Side-chain swaps in a nanobody modelled against Hfq

A phenylalanine on the N-terminal helix of Hfq, a bacterial RNA-binding protein, marked the site, which also took in the N-terminal tail, a strand and the loop beyond it. Every structure and outcome here came from computer prediction, not from an experiment.

Target sequence: MGKAINLQDMFLNQVRKEGIGVTIYLMNSVQLRGLVRGFDAFTVLLDTPGKPTQLVYKHAVASIVPSRPIGGGRGHDEHPEEHQTEE

Starting nanobody: QVQLQESGGGLVAAGGSLRLSCAASGNISSFLLMGWYRQAPGKERELVASIFSGGATYYADSVKGRFTISRDNAKNTVYLAMASLKPEDTAVYYCAAYSTPGGPYVLSFHNVTEYWGQGTQVTVSS

This is the structural model for those sequences.
């Protein structure tokens, strides 16, 4: 096979570029919330307000849930509770 | 269970256009990511373009500005519009889809399911 999709890297790059907050669910059920600052083949850097940047090993991750669907477009809300009525 | 069927391939002169279609037997909004690969004779299969369920797209450098990936949820179909075709674009084009537990917006690091079509030939004559 040639150049295969690296689904993890494509997803992480997109949430980082769009500034979409994520919840990272670890294999031990711990949840980490923040912004993806960067990543490499083995790790993800996660920024959480009021905490130092965390290094999260990919092998410890079960799933990553973005705060909104990955996809470009106007209308991204930084503060949905503040500005949002039911849509 | 999920089946992907490509169509729209064929022979076209250099500088021409084609639109490939990938019809899915399942709901395409249920996949985290769908995309197109191609494999030219004597070469490894390569990613051409992809689209996340939320709309974010990716293009290989070799096709940027010439190819456009899109989706039509009502028709359950993903498209690849190819313009300004070159002989180097000659290949078999494959549709692929990726699902994960937790639905179309969640990245799972385990139990990712890949679906592949059978491929459609695109030949660009000089």
């Amino acid at each position: 096979m040639g150049k295969a999709i690296n689904l993890q890297d494509m997803f992480l790059n997109q949430v980082r570029k769009e500034g979409i907050g994520v919840t990272i669910y670890l294999m031990n059920s711990v949840q980490l919330r923040g912004l993806v600052r960067g990543f490499d083949a083995f790790t993800v850097l996660l920024d959480t307000p009021g905490k130092p940047t965390q290094l999260v090993y990919k092998h410890a991750v079960a799933s990553i849930v973005p705060s909104r669907p990955i996809g470009g477009g106007r209308g991204h809300d930084e503060h949905p509770e503040e500005h949002q009525t039911e849509e | 269970q999920v089946q992907l069927q490509e169509s729209g391939g064929g022979l076209v002169a250099a500088g021409g256009s084609l639109r490939l279609s990938c019809a899915a037997s399942g709901n395409i909004s249920s996949f985290l990511l769908m995309g197109w690969y191609r494999q030219a004779p004597g070469k490894e299969r390569e990613l051409v373009a992809s689209i996340f369920s939320g709309g974010a797209t990716y293009y290989a450098d070799s096709v940027k500005g010439r190819f456009t990936i899109s989706r039509d949820n009502a028709k359950n179909t993903v498209y690849l519009a190819m313009a300004s075709l070159k002989p180097e674009d000659t290949a078999v084009y494959y549709c692929a889809a990726y699902s994960t537990p937790g639905g179309p917006y969640v990245l799972s690091f385990h139990n990712v399911t890949e679906y592949w079509g059978q491929g459609t030939q695109v030949t660009v004559s000089s």

Residues were numbered sequentially along each chain, not by an antibody scheme. All swaps were in the binder, and target residues are marked "Hfq". Each mutant was built on and compared with the best design so far, initially the starting nanobody.

(1) G54L+L107I+S108Q. In CDR2, G54 grazed Hfq P69, I70 and G71. In CDR3, L107 lay against Hfq L7, Q8, F11 and I64, pairing backbones with the last, while S108 brushed Hfq A62 and S63. Predicted binding was greatly impaired. I107 and Q108 kept similar contacts, but L54 pressed on Hfq P69 and G71, the binder shifted, and G55 lost its backbone hydrogen bond to Hfq I70. Crowding at position 54 was a possible cause.

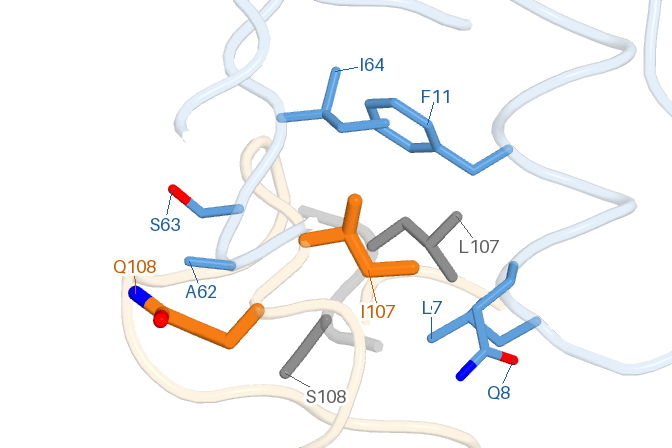
L107I and S108Q near Hfq L7, F11 and I64, with old side chains gray, new ones orange and target residues blue. Throughout, dashed lines are the polar contacts of just the one model drawn; the text follows the consensus of the predictions, so the two can differ.

(2) V106T+F109M. In CDR3, V106 rested on Hfq V65, while F109 touched Hfq Q8, K58, V61, A62 and I64 and paired backbones with Hfq A62. The mutant was predicted to be a better binder, and both swaps were carried forward. T106 stayed on Hfq V65. M109 gave up Hfq I64 but added a backbone hydrogen bond to Hfq Q8, and H110 bonded to the Hfq V61 backbone. Flexible methionine may have fitted better than a rigid ring, though neither swap was tested alone.

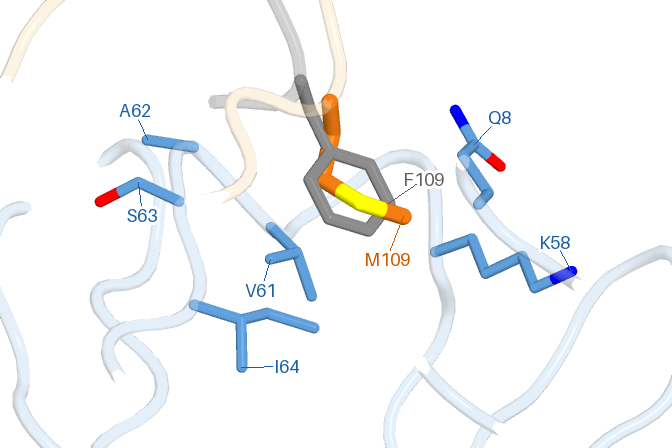
F109M among Hfq Q8, K58, V61 and A62.

(3) F52W+Y98E. F52 in CDR2 covered Hfq M10, F11 and I70, and Y98 in CDR3 touched Hfq I5. Modelled engagement of the target waned. W52 also reached Hfq L7 and Q14, and E98 moved to Hfq L7, but framework residues Y37 and L47 lost their hydrogen bond and packing, respectively, with Hfq I5. A carboxylate probably suited this nonpolar patch poorly, and the larger ring may have displaced its neighbours.

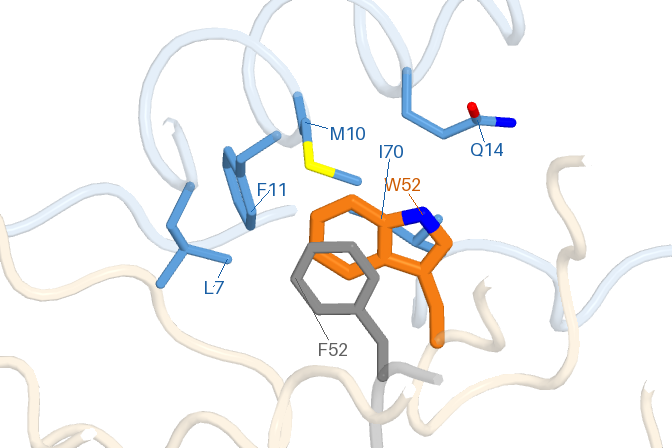
F52W beside Hfq M10, F11, Q14 and I70.

(4) L32V+G54A+S108L. L32 in CDR1 sat against Hfq L7 and F11, G54 now shared a backbone hydrogen bond with Hfq G72, and S108 skimmed Hfq A62 and S63. The computation left this mutant far less able to bind. V32 scarcely reached its partners, and L108 met Hfq S63. A54 leaned on Hfq P69 and G71, and the bonds from binder positions 54 and 55 vanished. Shortened hydrophobic reach and a disturbed glycine turn could both have contributed.

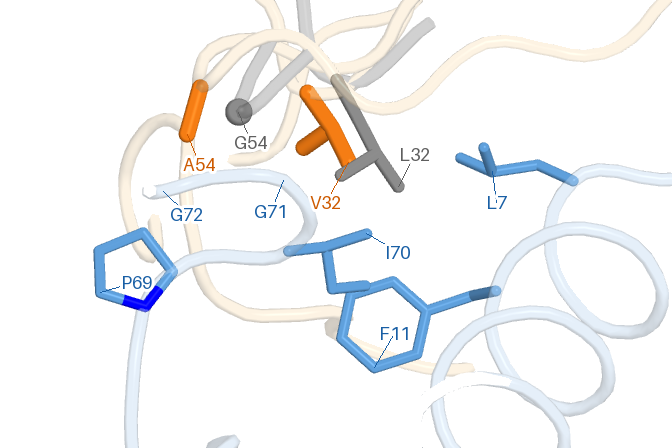
G54A and L32V with Hfq L7, F11, P69 and G71.

(5) Y58N. Y58 in CDR2 lay on Hfq M10. Predicted binding was essentially preserved, and the swap was not kept. N58 only grazed Hfq K17, so the ring's contact appeared dispensable, perhaps because F52 also covered that methionine.

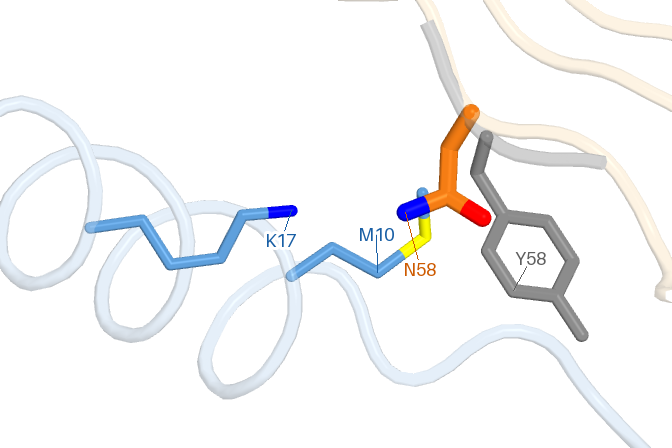
Y58N near Hfq M10 and K17.

(6) S53G+P101G+S108N. Neither S53 in CDR2 nor P101 in CDR3 touched the target steadily, and S108 lightly met Hfq A62 and S63. The model ranked this mutant a better binder, and all three swaps were kept. The new residues added no contacts, but H110 settled against Hfq M27 and H59. The glycines may have let the loops relax, although the contacts did not identify the responsible swap.

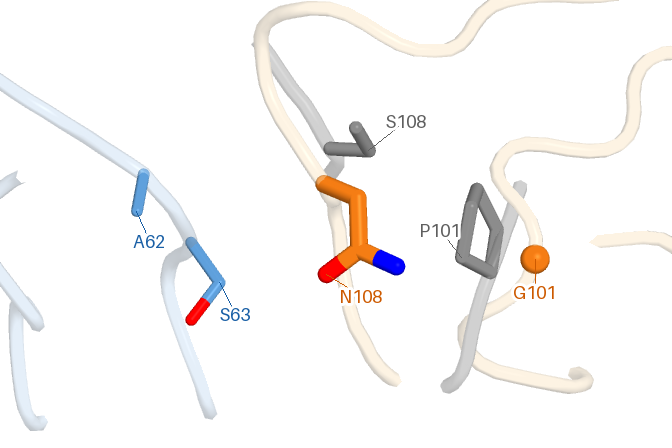
S108N and P101G, shown with Hfq A62 and S63.

(7) Y105T+L107R+N108S. In CDR3, Y105 rested on Hfq P69, L107 packed against Hfq L7, Q8 and F11 while bonding to the Hfq I64 backbone, and N108 brushed Hfq A62 and S63. Computed engagement fell sharply. The binder shifted: T105 lost contact, R107 drifted toward Hfq M27, V61 and A62 without the backbone bond, and S108 met Hfq H59. The leucine's hydrophobic seat was probably inhospitable to a charged side chain.

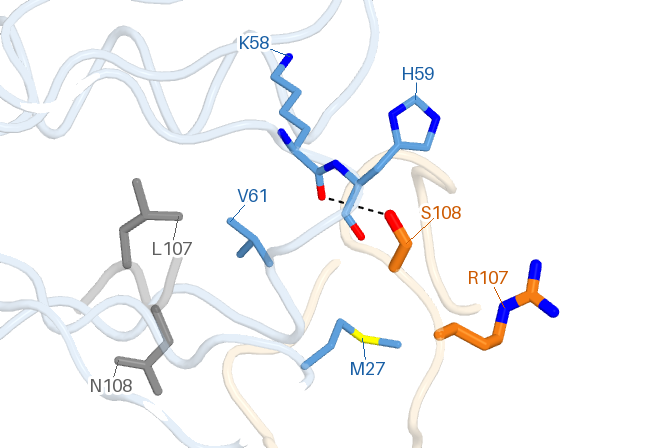
L107R and N108S near Hfq M27, H59 and V61, with the old binder laid onto the new pose.

(8) G55Q+Y98W+H110Y. G55 paired backbones with Hfq I70, and Y98 touched Hfq I5 and L7. H110 in CDR3 lay on Hfq M27 and H59 and bonded to the Hfq V61 backbone. The mutant was expected to be much less able to bind. W98 kept its partners, but the pose moved, Q55 bonded to Hfq G71 instead, and Y110 switched its bond to Hfq H59. Larger side chains may have pushed both loops out of register.

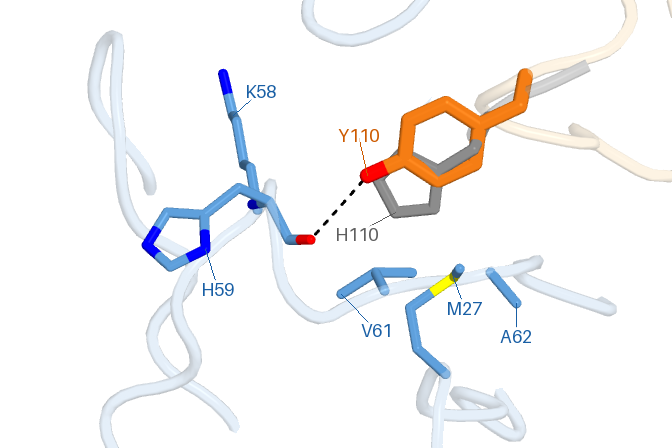
H110Y beside Hfq M27, H59 and V61.

(9) N108S+M109F. N108 skimmed Hfq A62 and S63, while M109 touched Hfq Q8, K58 and V61 and made backbone hydrogen bonds with Hfq Q8 and A62. Binding was severely impaired in the prediction. S108 stayed peripheral. F109 regained Hfq I64 but lacked the bond to Hfq Q8, and H110 left Hfq H59. At least one of these two earlier swaps therefore seemed to matter.

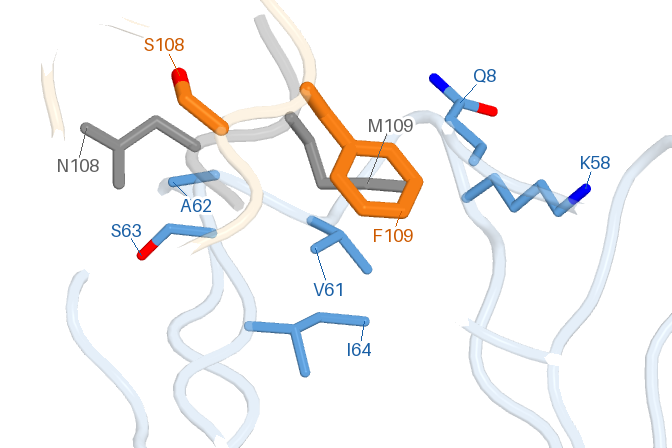
M109F and N108S near Hfq Q8, V61, A62 and I64.

(10) E114I. E114 in CDR3 had no lasting contact with the target. The swap was predicted to make a better binder and was carried forward. I114 just reached Hfq A4, which Y37 now also packed against. Replacing a charge with a hydrocarbon side chain may have helped the target's tail settle on the framework.

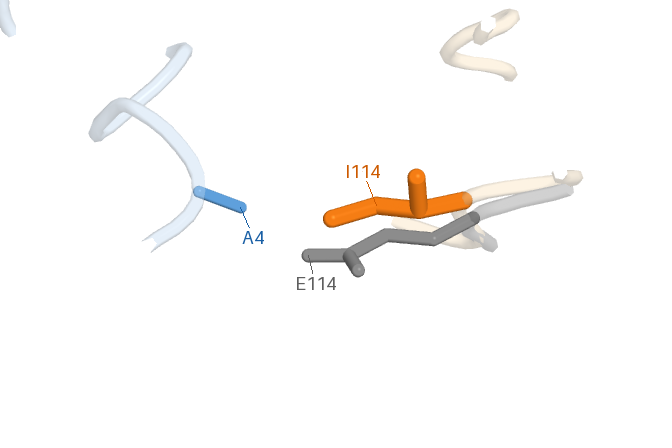
E114I next to Hfq A4.

(11) L33V+Y105R+L107A. L33 in CDR1 touched Hfq L7 and M10, Y105 lay on Hfq P69, and L107 met Hfq L7, Q8 and F11. Predicted engagement dropped steeply. The model could not place the binder reliably, so no new contacts could be read. Trimming two leucines plausibly removed too much of the surface facing the helix.

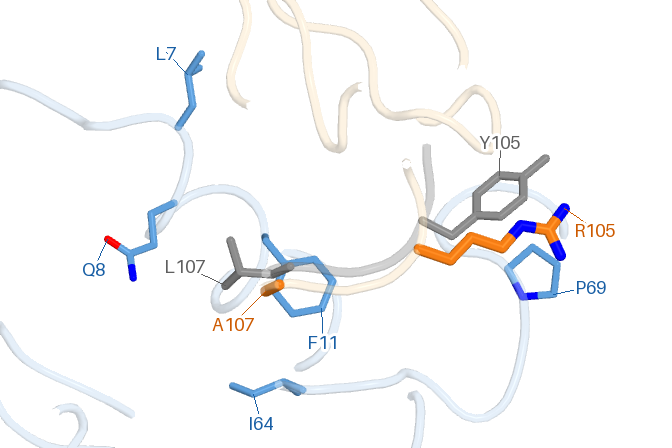
L107A and Y105R with Hfq L7, F11 and P69.

(12) L33I+F52E+Y98R. L33 contacted Hfq L7 and M10, F52 covered Hfq M10, F11, Q14 and I70, and Y98 touched Hfq I5 and L7. By the model's estimate, the mutant was far less able to bind. Again no trustworthy pose emerged. Two charges in place of aromatic rings would probably be costly to bury on this largely nonpolar face.

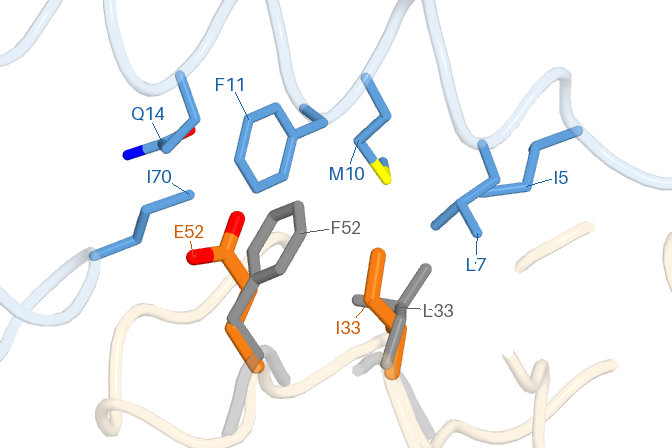
F52E and L33I near Hfq L7, M10 and F11, with the mutant laid onto the earlier design's pose.

(13) Y105L+L107Y+N108I. Y105 rested on Hfq P69, L107 on Hfq L7, Q8 and F11, and N108 lightly on Hfq A62 and S63. Modelled binding was strongly impaired. All three replacements kept those partners, and Y107 added a hydrogen bond to Hfq Q8. However, M109 lost its own bond to that glutamine, and H110 lost Hfq M27 and a bond to Hfq K58. The bulkier ring may have unsettled the following stretch of CDR3.

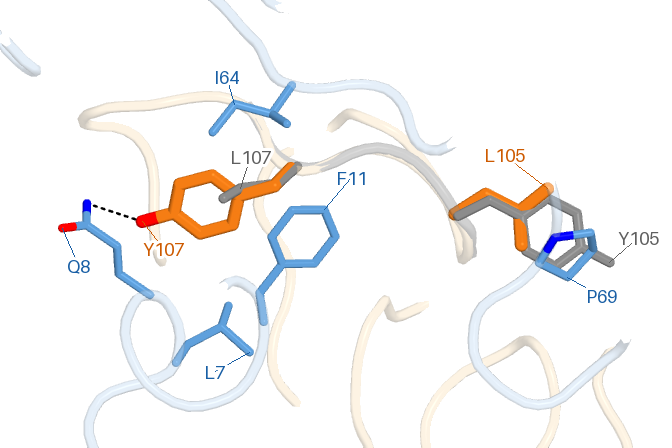
L107Y and Y105L beside Hfq L7, Q8, F11 and P69.

(14) Y105D+M109F+I114E. Y105 lay on Hfq P69, M109 on Hfq Q8, K58 and V61, and I114 grazed Hfq A4. The prediction was a poorer binder. D105 made only glancing contacts, E114 brushed Hfq I5, and Y37 lost its bond to that residue. F109 kept both backbone bonds, so the two acids near nonpolar residues may have accounted for much of the loss.

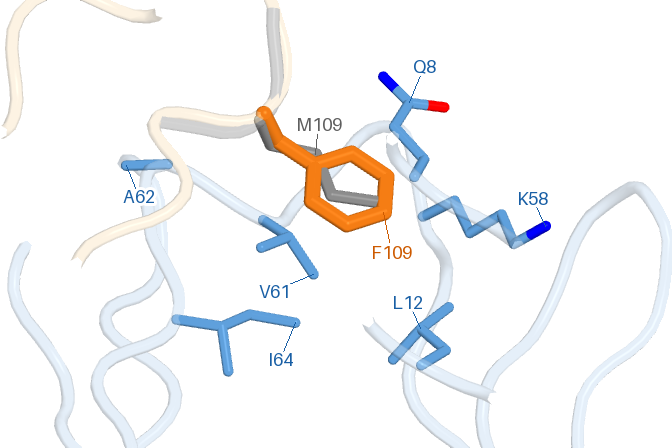
M109F among Hfq Q8, K58, V61 and I64.

(15) G55E+Y105W+L107M. G55 bonded to the Hfq I70 backbone, Y105 touched Hfq P69, and L107 sat against Hfq L7, Q8 and F11. Engagement weakened greatly in the model. W105 and M107 preserved their contacts, but E55 lost the bond and only skimmed Hfq G71 and G72, while Y37 released Hfq A4 and I5. As with glutamine, a side chain at position 55 may have disrupted the turn.

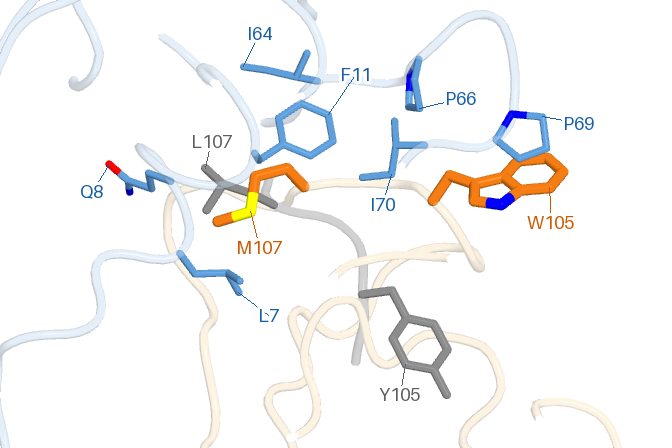
L107M and Y105W near Hfq L7, F11 and P69.

(16) N108S+M109F+H110R. N108 brushed Hfq A62 and S63, and M109 bonded to Hfq Q8 and A62. H110 lay on Hfq M27 and H59 and bonded to the Hfq K58 and V61 backbones. The mutant was computed to be far less able to bind. S108 remained marginal and F109 retained both bonds, but R110 kept only Hfq M27. Arginine probably could not reproduce histidine's compact bonding geometry, though the other two swaps had already fared badly together.

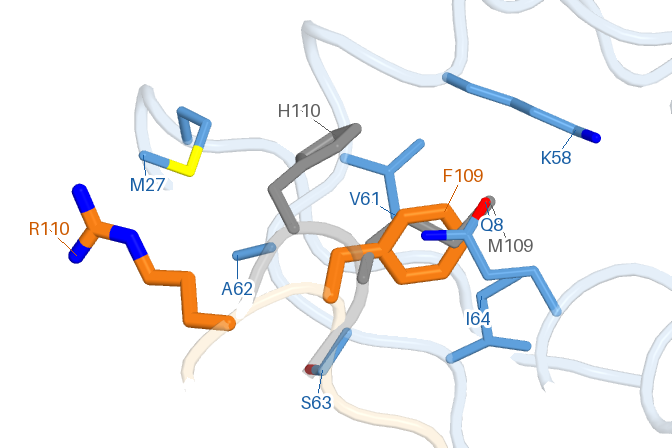
M109F and H110R with Hfq Q8, M27, K58 and V61.

The best design overall was mutant 10, carrying S53G+P101G+V106T+S108N+F109M+E114I. It was predicted to bind far better than the starting nanobody, with a confidently modelled interface.

Final sequence: QVQLQESGGGLVAAGGSLRLSCAASGNISSFLLMGWYRQAPGKERELVASIFGGGATYYADSVKGRFTISRDNAKNTVYLAMASLKPEDTAVYYCAAYSTGGGPYTLNMHNVTIYWGQGTQVTVSS

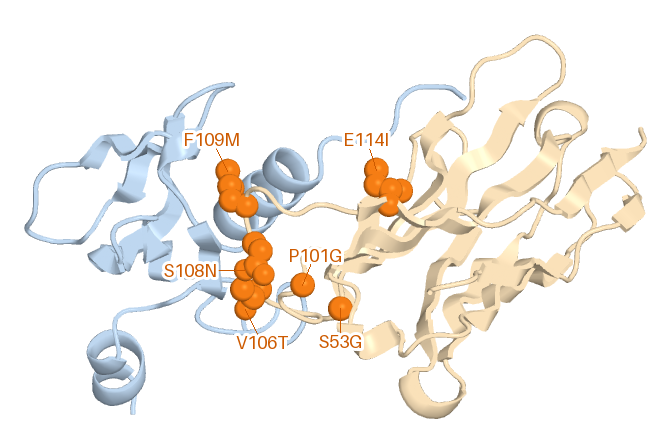
The final complex, with Hfq pale blue, the binder pale orange and side chains that differ from the start as orange spheres.

The predictions favored a hydrophobic surface over Hfq I5, L7, M10 and F11, supplied by binder leucines at 32, 33 and 107 and aromatic rings at 52 and 98. They also favored backbone pairing on either side: G54 and G55 with the Hfq loop from I70 to G72, and L107 and M109 with Hfq I64 and A62. The preferred CDR3 had Y105 on Hfq P69, asparagine at 108, flexible methionine at 109, histidine at 110 bonding to the target's backbone, and nonpolar isoleucine at 114 near Hfq A4. Binder position 58 tolerated a small polar residue.

The models disfavored charges on the hydrophobic face, side chains at binder positions 54 and 55, and every mutant that replaced L107, even conservatively. Extra contacts did not make up for lost backbone hydrogen bonds. Because only Y58N and E114I were tested singly, the other preferences remained inferences from combined swaps.